The target is thiol peroxidase from Staphylococcus aureus, an enzyme that reduces peroxides.

Target sequence: MTEITFKGGPIHLKGQQINEGDFAPDFTVLDNDLNQVTLADYAGKKKLISVVPSIDTGVCDQQTRKFNSEASKEEGIVLTISADLPFAQKRWCASAGLDNVITLSDHRDLSFGENYGVVMEELRLLARAVFVLDVDNKVVYKEIVSEGTDFPDFDAALAAYKNI

Starting binder, a 68-residue minibinder: DEALYQELYDYDARLVELYERRVEIFEKANSSPDSDEYWAQFDFIDEIIRNTEKDYDRVFDMWEEARR

A model of the two together, with the target as the first chain:
């Protein structure tokens, strides 16, 4: 059982741990209009998956903006996944003026969180994490942030994304 | 079905407020000398959240079935 902290409190991560070099597991999440989305829907594209505990907090806002602005310079796709409800994500995108950001909700089943090992058991939220997948869905970068209110290593994640 | 969609929207908004409150209580429980009281509050709001989530899921299943 992997341990991290969130706001200084201890957190136990739940789900299947995956590692760099593994082929990424599938997931079933919802878009902002309650439509089902899976990993296969993005087949053939390199992917930067930005995972946040709650989309409408300051650190999550900055993480989302940074990855989408920097990664949009590359062919590929950026996905922001959280356990926020789909309409909460939609309201956030609208209020932040980020209509071109893809936000996906893991709220219903925690399919992503369980399959990627990033469920914060105590809060039923996703840990702050970054996964970079190549076109065949092989994981080339994995980071789970040890204190959930800290930023991820943007430079490392973006370098991994650019190199594939 | 617009009525079911509106119910989902309303539950969504209510759950957001509950989730924000649960995080606040979690932080206080981990940082306060009165941690037993805050953990009791955490358990209480977690039960409310679970019950509200069950209602959300039931409405979601109804909405999903209606649009098939």
């Amino acid at each position: 059982m992997t341990e991290i902290t969130f706001k200084g409190g201890p957190i136990h991560l739940k789900g299947q741990q995956i590692n760099e070099g593994d082929f990424a597991p599938d997931f079933t999440v919802l878009d902002n209009d309650l439509n089902q989305v899976t990993l296969a829907d993005y087949a053939g594209k390199k992917k930067l998956i930005s995972v946040v505990p709650s989309i409408d907090t300051g650190v999550c806002d900055q993480q989302t903006r940074k990855f989408n602005s920097e990664a949009s310079k590359e062919e590929g796709i950026v996905l922001t996944i959280s356990a926020d409800l789909p309409f909460a994500q939609k309201r956030w995108c609208a209020s932040a003026g980020l209509d071109n950001v893809i936000t996906l909700s893991d709220h219903r089943d925690l399919s992503f969180g369980e399959n990627y090992g990033v469920v914060m058991e105590e809060l039923r939220l996703l840990a702050r994490a970054v996964f970079v997948l190549d076109v065949d869905n092989k994981v080339v970068y994995k980071e789970i942030v040890s204190e959930g209110t800290d930023f991820p290593d943007f430079d490392a994640a973006l370098a991994a994304y650019k190199n594939i | 079905d617009e009525a079911l969609y509106q119910e989902l929207y309303d539950y969504d908004a209510r759950l957001v407020e509950l989730y924000e409150r649960r995080v606040e209580i979690f932080e206080k429980a981990n940082s306060s000398p009165d941690s037993d009281e805050y953990w009791a509050q955490f358990d209480f709001i977690d039960e409310i959240i679970r019950n509200t989530e069950k209602d959300y899921d039931r409405v979601f299943d109804m909405w999903e079935e209606a649009r098939r």

The site on the target includes a helix bearing F87, A88 and R91, the adjoining loop residue L85, and a patch formed by F6, G9, I11 and L123. Target L34, H107 and R108 also face the binder, which meets the site with two helices. All structures and binding outcomes here are predicted by computation, and none has been measured. Each variant is compared with the parent sequence, the best design up to that point.

## Variant 1: Y9F, F26I

In the binder's first helix, Y9 rests against target F87, and F26 covers target F6, G9, I11 and L123. With Y9F and F26I, the modelled interaction gets weaker. F9 still reaches target F87, but I26 finds no lasting contact, and binder R22, V23 and E27 lose interactions too. Isoleucine may be too short to span the patch.

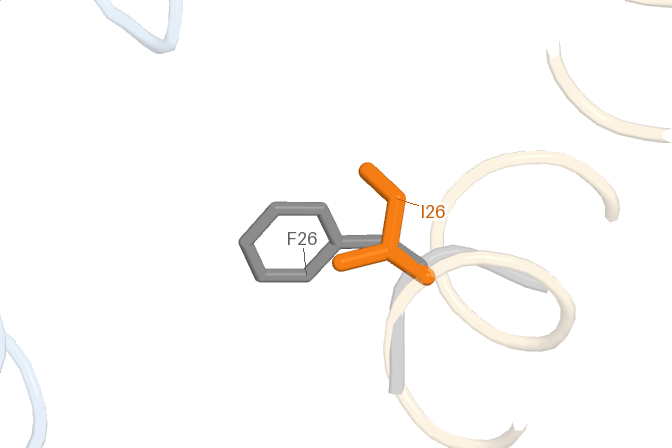
F26I, with the old binder laid onto the new pose, the old side chain gray and the new one orange; target residues, blue in these close-ups, are too distant to be drawn. Here and below, any dashes link polar atoms that lie close in one sampled model; only those that persist from model to model count as bonds in the text.

## Variant 2: D57L, D61E

Both changes lie in the second helix, where D57 grazes target R108 and D61 forms a salt bridge with it. Predicted binding is about the same. L57 now lies against that arginine, while E61 only brushes it. The added packing, and a new salt bridge from binder D46 to target R124, may offset the lost ion pair.

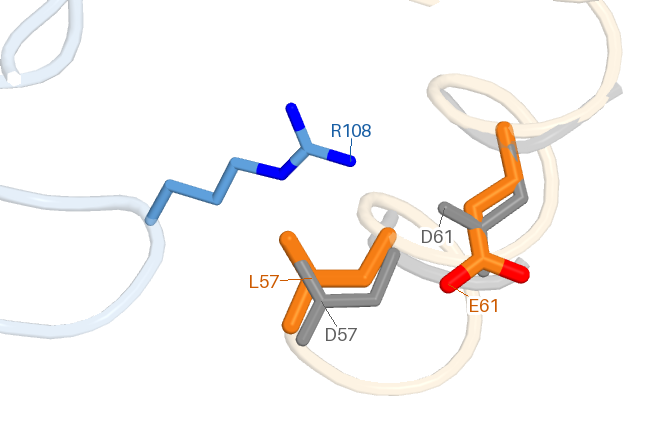
D57L and D61E beside target R108.

## Variant 3: D12E, E20Q, R50Q

Binder D12 contacts target L85 and F87, hydrogen-bonds to the backbone of F87 and A88, and pairs with R91. Binder E20 sits near the like-charged target D56, and R50 has no regular partner. The changes are computed to be roughly neutral. E12 keeps the backbone hydrogen bonds but loses the salt bridge, and Q20 removes a possible repulsion, so the effects may cancel.

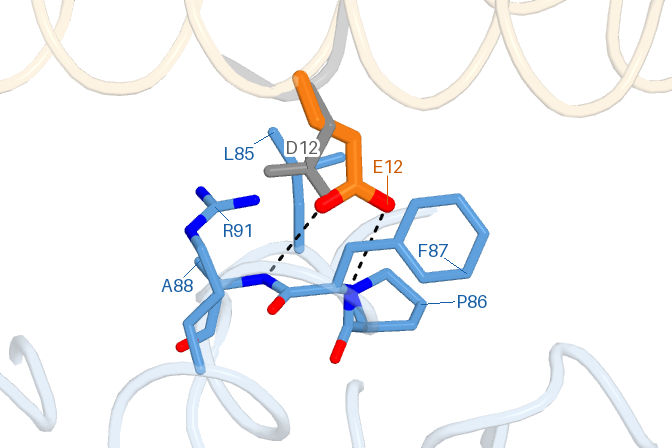
D12E with target L85, P86, F87, A88 and R91.

## Variant 4: Y5L, L15M, D61H

Binder Y5 touches target L34 and F87, binder L15 touches target L85, and D61 pairs with target R108. The modelled interaction holds about steady. L5 retains target F87 and M15 retains L85, as suits nonpolar replacements. H61 disengages, but binder E64 takes over the salt bridge, which probably compensates.

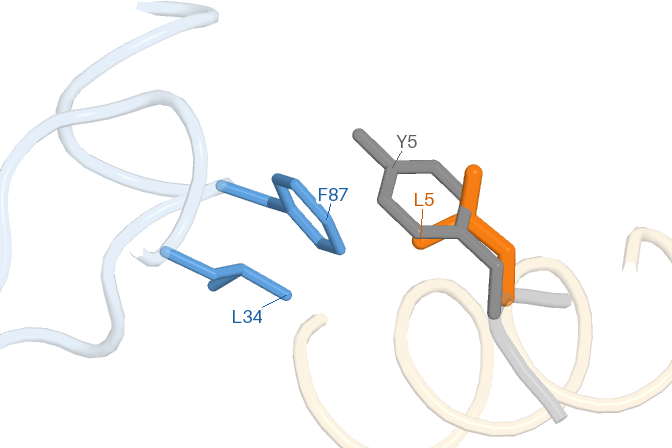
Y5L with target L34 and F87.

## Variant 5: Y5F, F26I

These changes replace the tyrosine against target L34 and F87 and the phenylalanine on the patch around target I11. The variant is predicted to bind much more weakly. F5 keeps only target F87, I26 again loses its hold, and binder V23 and F42 leave target K7 and L123, respectively. F26I, shared with variant 1, is the likelier cause, although the contacts do not explain the larger drop.

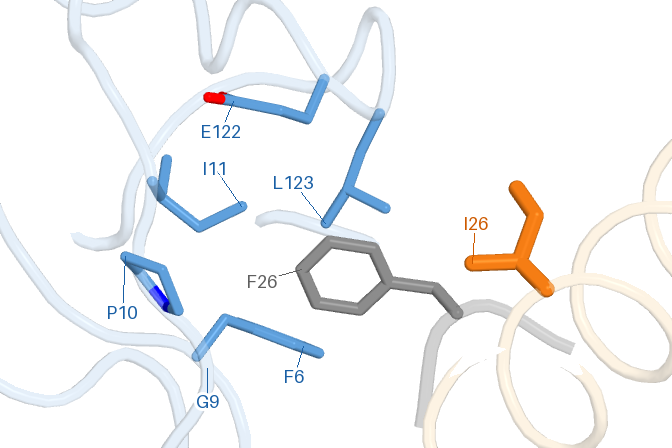
F26I with target F6, G9, P10, I11, E122 and L123.

## Variant 6: A13L, S31T, F60M

In the first helix, A13 just reaches target R91 and S31 has no stable contact. In the second, F60 lies against target L30, L34 and R108. Together the changes are predicted to stabilize the complex, and this variant becomes the parent sequence. L13 packs against target R91, plausibly along the nonpolar stem of the arginine. T31 skims target K7, and M60 keeps only R108. The larger side chain at position 13 could account for the gain, but no change is tested alone.

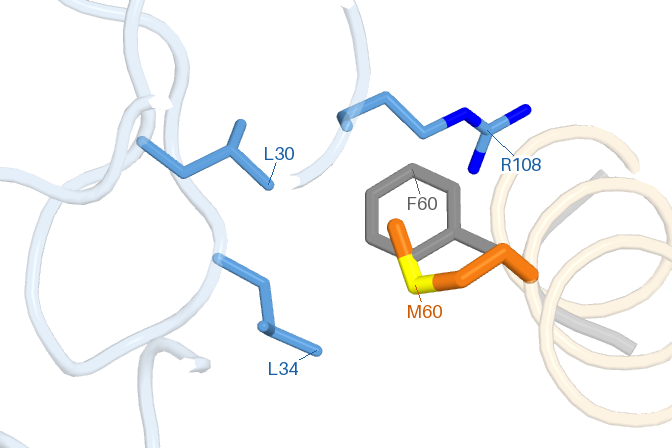
F60M with target L30, L34 and R108.

## Variant 7: L15F, E20P, R22F

Binder L15 contacts target L85, E20 is near target D56, and R22 both touches target L123 and hydrogen-bonds to its backbone. This combination is computed to be strongly unfavorable. No reliable binding arrangement emerges, so new contacts cannot be assigned. Proline may disrupt the first helix, and phenylalanine cannot supply the arginine's hydrogen bond.

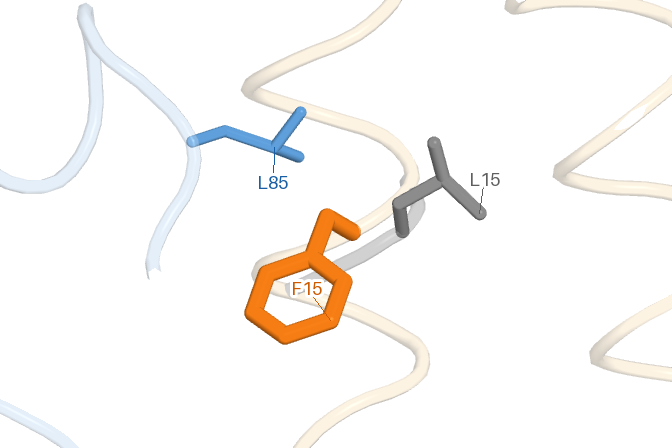
L15F near target L85, with the variant laid onto the earlier design's pose.

## Variant 8: L8T, Y9F, Y19G

Binder L8 lightly touches target L34 and F87, Y9 leans on target F87, and Y19 packs and hydrogen-bonds with target H107. The changes are expected to make little difference. None of the new residues holds a contact, while binder R14 gains packing and a backbone hydrogen bond at target A83. That may compensate, and the tyrosine contacts appear dispensable in this setting.

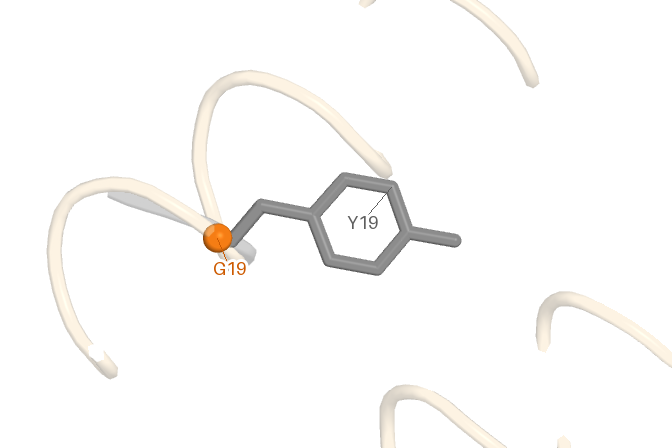
Y19G, with the old binder laid onto the new pose and no target residue near enough to draw.

## Variant 9: D12E, E53D, M60F

Binder D12 engages the target from L85 to R91, E53 grazes target H107 and R124, and M60 rests on target R108. The changes are expected to hurt binding. E12 keeps the backbone hydrogen bonds and adds target P86, but again misses R91. D53 hydrogen-bonds to target H107, F60 regains target L30 and L34, and binder D57 pairs with target R108. These added contacts do not explain the decline, and D12E is tolerated in variant 3, so the cause is uncertain.

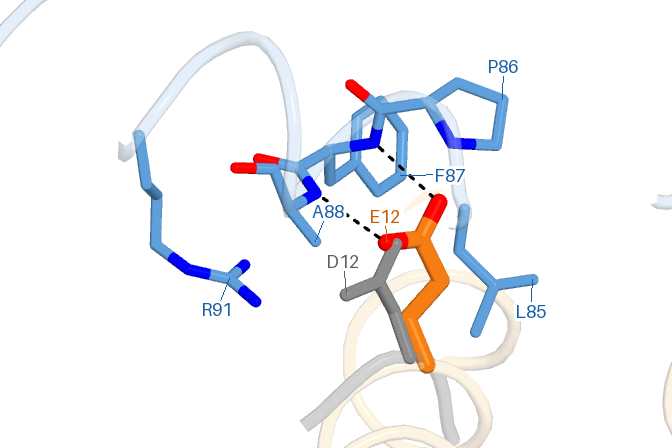
D12E with target L85 through A88 and R91.

## Variant 10: N30D, D61P

N30, in the first helix, sits against target G9, and D61, in the second, pairs with target R108. The result is predicted to destabilize the complex. Both contacts disappear and the binder shifts, bringing its E7 and D10 against target F87. Because glutamate and histidine are tolerated at position 61, helix distortion by proline or the new charge at position 30 is a likelier reason than the missing salt bridge.

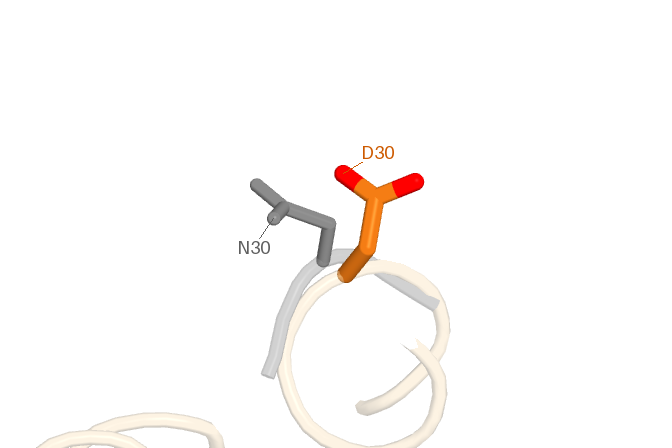
N30D, with the old binder laid onto the new pose and no target residue in drawing range.

## Variant 11: D12E, V23G, F42W

Binder D12 bonds to target F87, A88 and R91, V23 touches target K7, and F42, in the second helix, touches target L123. The modelled interaction gets far weaker. The binder moves, E12 lacks the salt bridge, G23 makes no contact, and W42 only skims target E122. Glycine may loosen the helix, and tryptophan may fit poorly beside target L123.

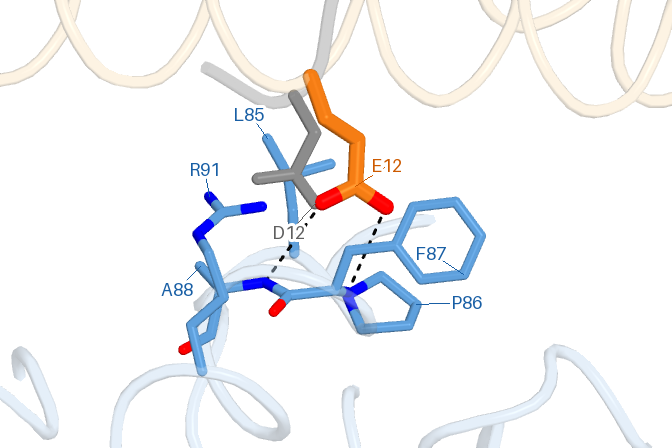
D12E beside target L85, P86, F87, A88 and R91.

## Variant 12: Y9D, R22Y, F26D

Binder Y9 contacts target F87, R22 engages target L123, and F26 covers target G9, I11 and L123. This variant is predicted to bind more weakly. All three positions lose their hold, and binder F44 meets target P53 instead. Aspartate is short and costly to strip of water, so it probably suits these nonpolar surfaces poorly.

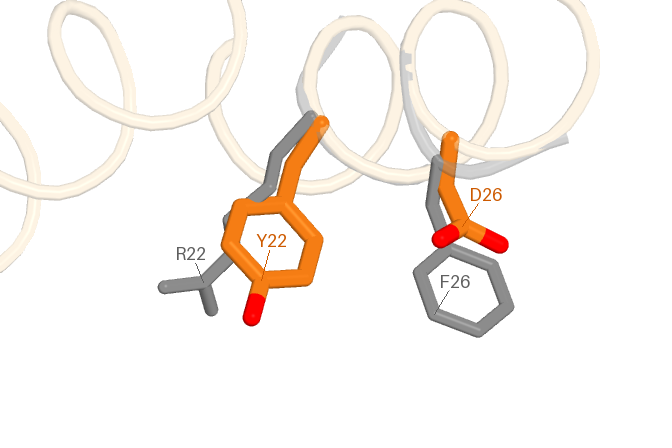
F26D and R22Y, with the old binder laid onto the new pose and no target residue close enough to show.

## Variant 13: L8R, D12M, E20Y

Binder L8 brushes target L34 and F87, D12 bonds to the target backbone and R91, and E20 lies near target D56. These changes are expected to hurt binding considerably. The pose shifts, with R8 just reaching target L34, Y20 unengaged, and M12 retaining only packing against target F87. The likely cost is the lost carboxylate, which can accept hydrogen bonds from exposed backbone NH groups at the start of a helix.

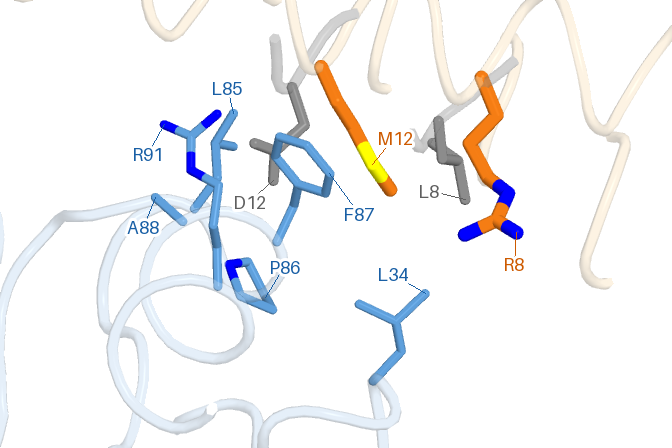
D12M and L8R with target L34, L85, P86, F87, A88 and R91.

## Variant 14: Y5R, F26W

In this parent sequence, Y5 touches target F87, and F26 touches target G9, I11 and L123. With both replaced, the binder is predicted to bind more tightly, and the variant becomes the new parent sequence. R5 keeps target F87 and adds a salt bridge to D33, despite approaching the positive K90. W26 extends across the patch to target F6 as well. Either the ion pair or the broader ring could supply the gain.

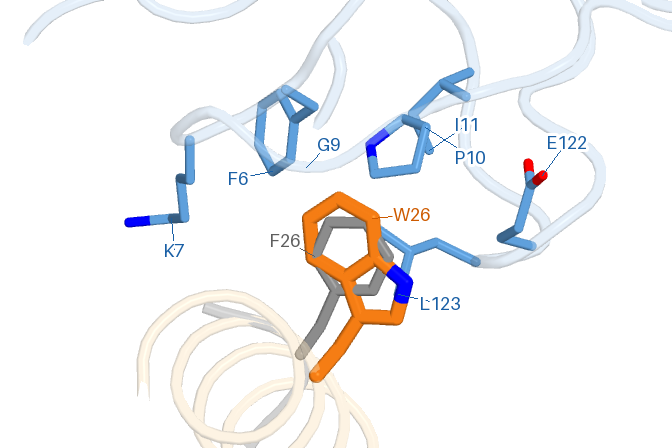
F26W with target F6, K7, G9, P10, I11, E122 and L123.

## Variant 15: L13F, R22D

Binder L13 lies along target R91, and R22 donates a hydrogen bond to the backbone of target L123. The pair of changes is computed to be unfavorable. The binder adopts a different pose in which neither new residue has a lasting contact. Aspartate cannot replace arginine as a donor, and a rigid phenyl ring may fit less well than leucine.

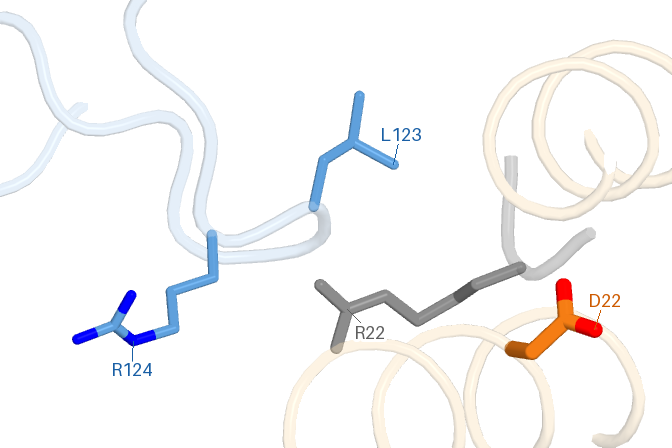
R22D with target L123 and R124.

## Variant 16: D12I, E64I

Binder D12 packs against target L85, F87 and A88, bonds to the backbone there and pairs with R91, while binder E64 pairs with target R108. The changes are predicted to destabilize the complex severely. I12 keeps only nonpolar contact with target L85 and F87, I64 hardly reaches R108, and binder R5 loses target D33 and F87. As with methionine, packing at position 12 seems unable to replace the polar bonds, though E64I may contribute.

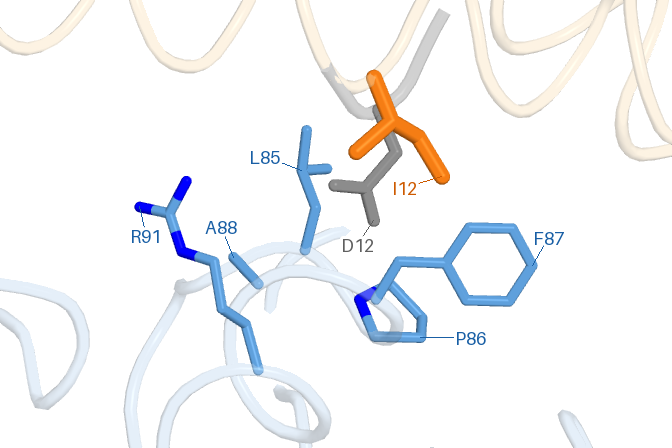
D12I with target L85, P86, F87, A88 and R91.

## Variant 17: W26F, E53D, D57Q

Binder W26 covers target F6, G9, I11 and L123. In the second helix, E53 grazes target H107 and R124, and D57 grazes target R108. Predicted binding is essentially unchanged, and the parent sequence stays. None of the new residues holds a steady contact, and binder Y9 leaves target R91. The contacts do not explain this tolerance, which cautions against crediting tryptophan alone for the gain in variant 14.

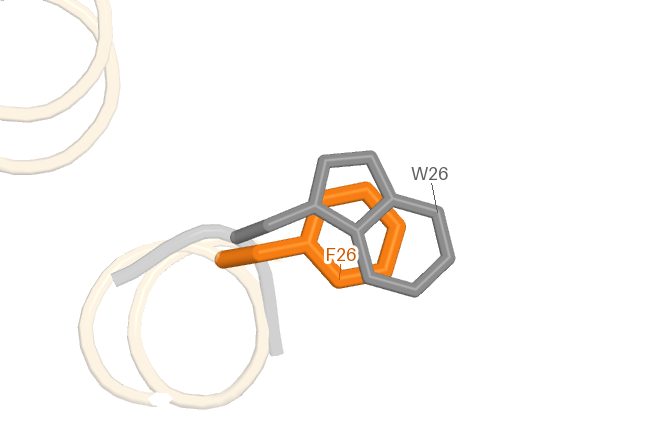
W26F, with the old binder laid onto the new pose and no target residue near enough to appear.

## The final design and what the predictions favor

The best design is variant 14, which carries Y5R, A13L, F26W, S31T and F60M. It is predicted to bind far more tightly than the starting binder, with a confidently modelled interface.

Final sequence: DEALRQELYDYDLRLVELYERRVEIWEKANTSPDSDEYWAQFDFIDEIIRNTEKDYDRVMDMWEEARR

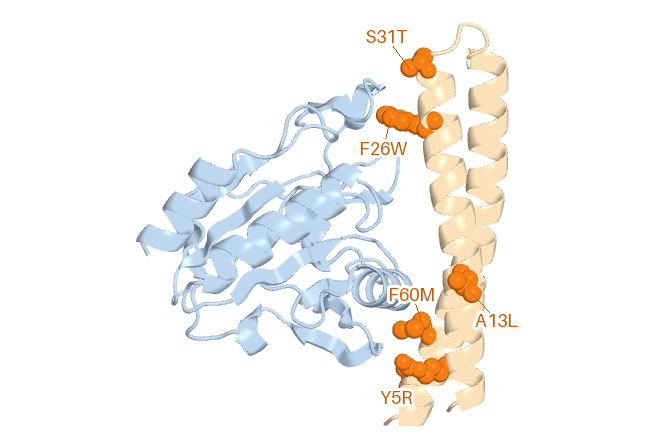
The final complex, with the target pale blue, the binder pale orange and side chains that differ from the start as orange spheres.

The predictions favor a first helix anchored at two places. One is a carboxylate at binder position 12, preferably aspartate, which bonds to the backbone of target F87 and A88 and also pairs with R91. The other is an aromatic residue, tryptophan or phenylalanine, at position 26, facing target F6, G9, I11 and L123. Around these, the favored design has arginine at 5 for target D33, leucine at 13 for R91, a nonpolar residue at 15 for L85, and arginine at 22 for the L123 backbone. The second helix is more accommodating, with methionine at 60 and acidic residues at 61 and 64 meeting target R108.

The predictions disfavor nonpolar residues at position 12, isoleucine or aspartate at 26, loss of the arginine at 22, and proline within either helix. Every variant combines several changes, so these preferences are inferences, best supported where the pattern recurs, as at positions 12, 22 and 26.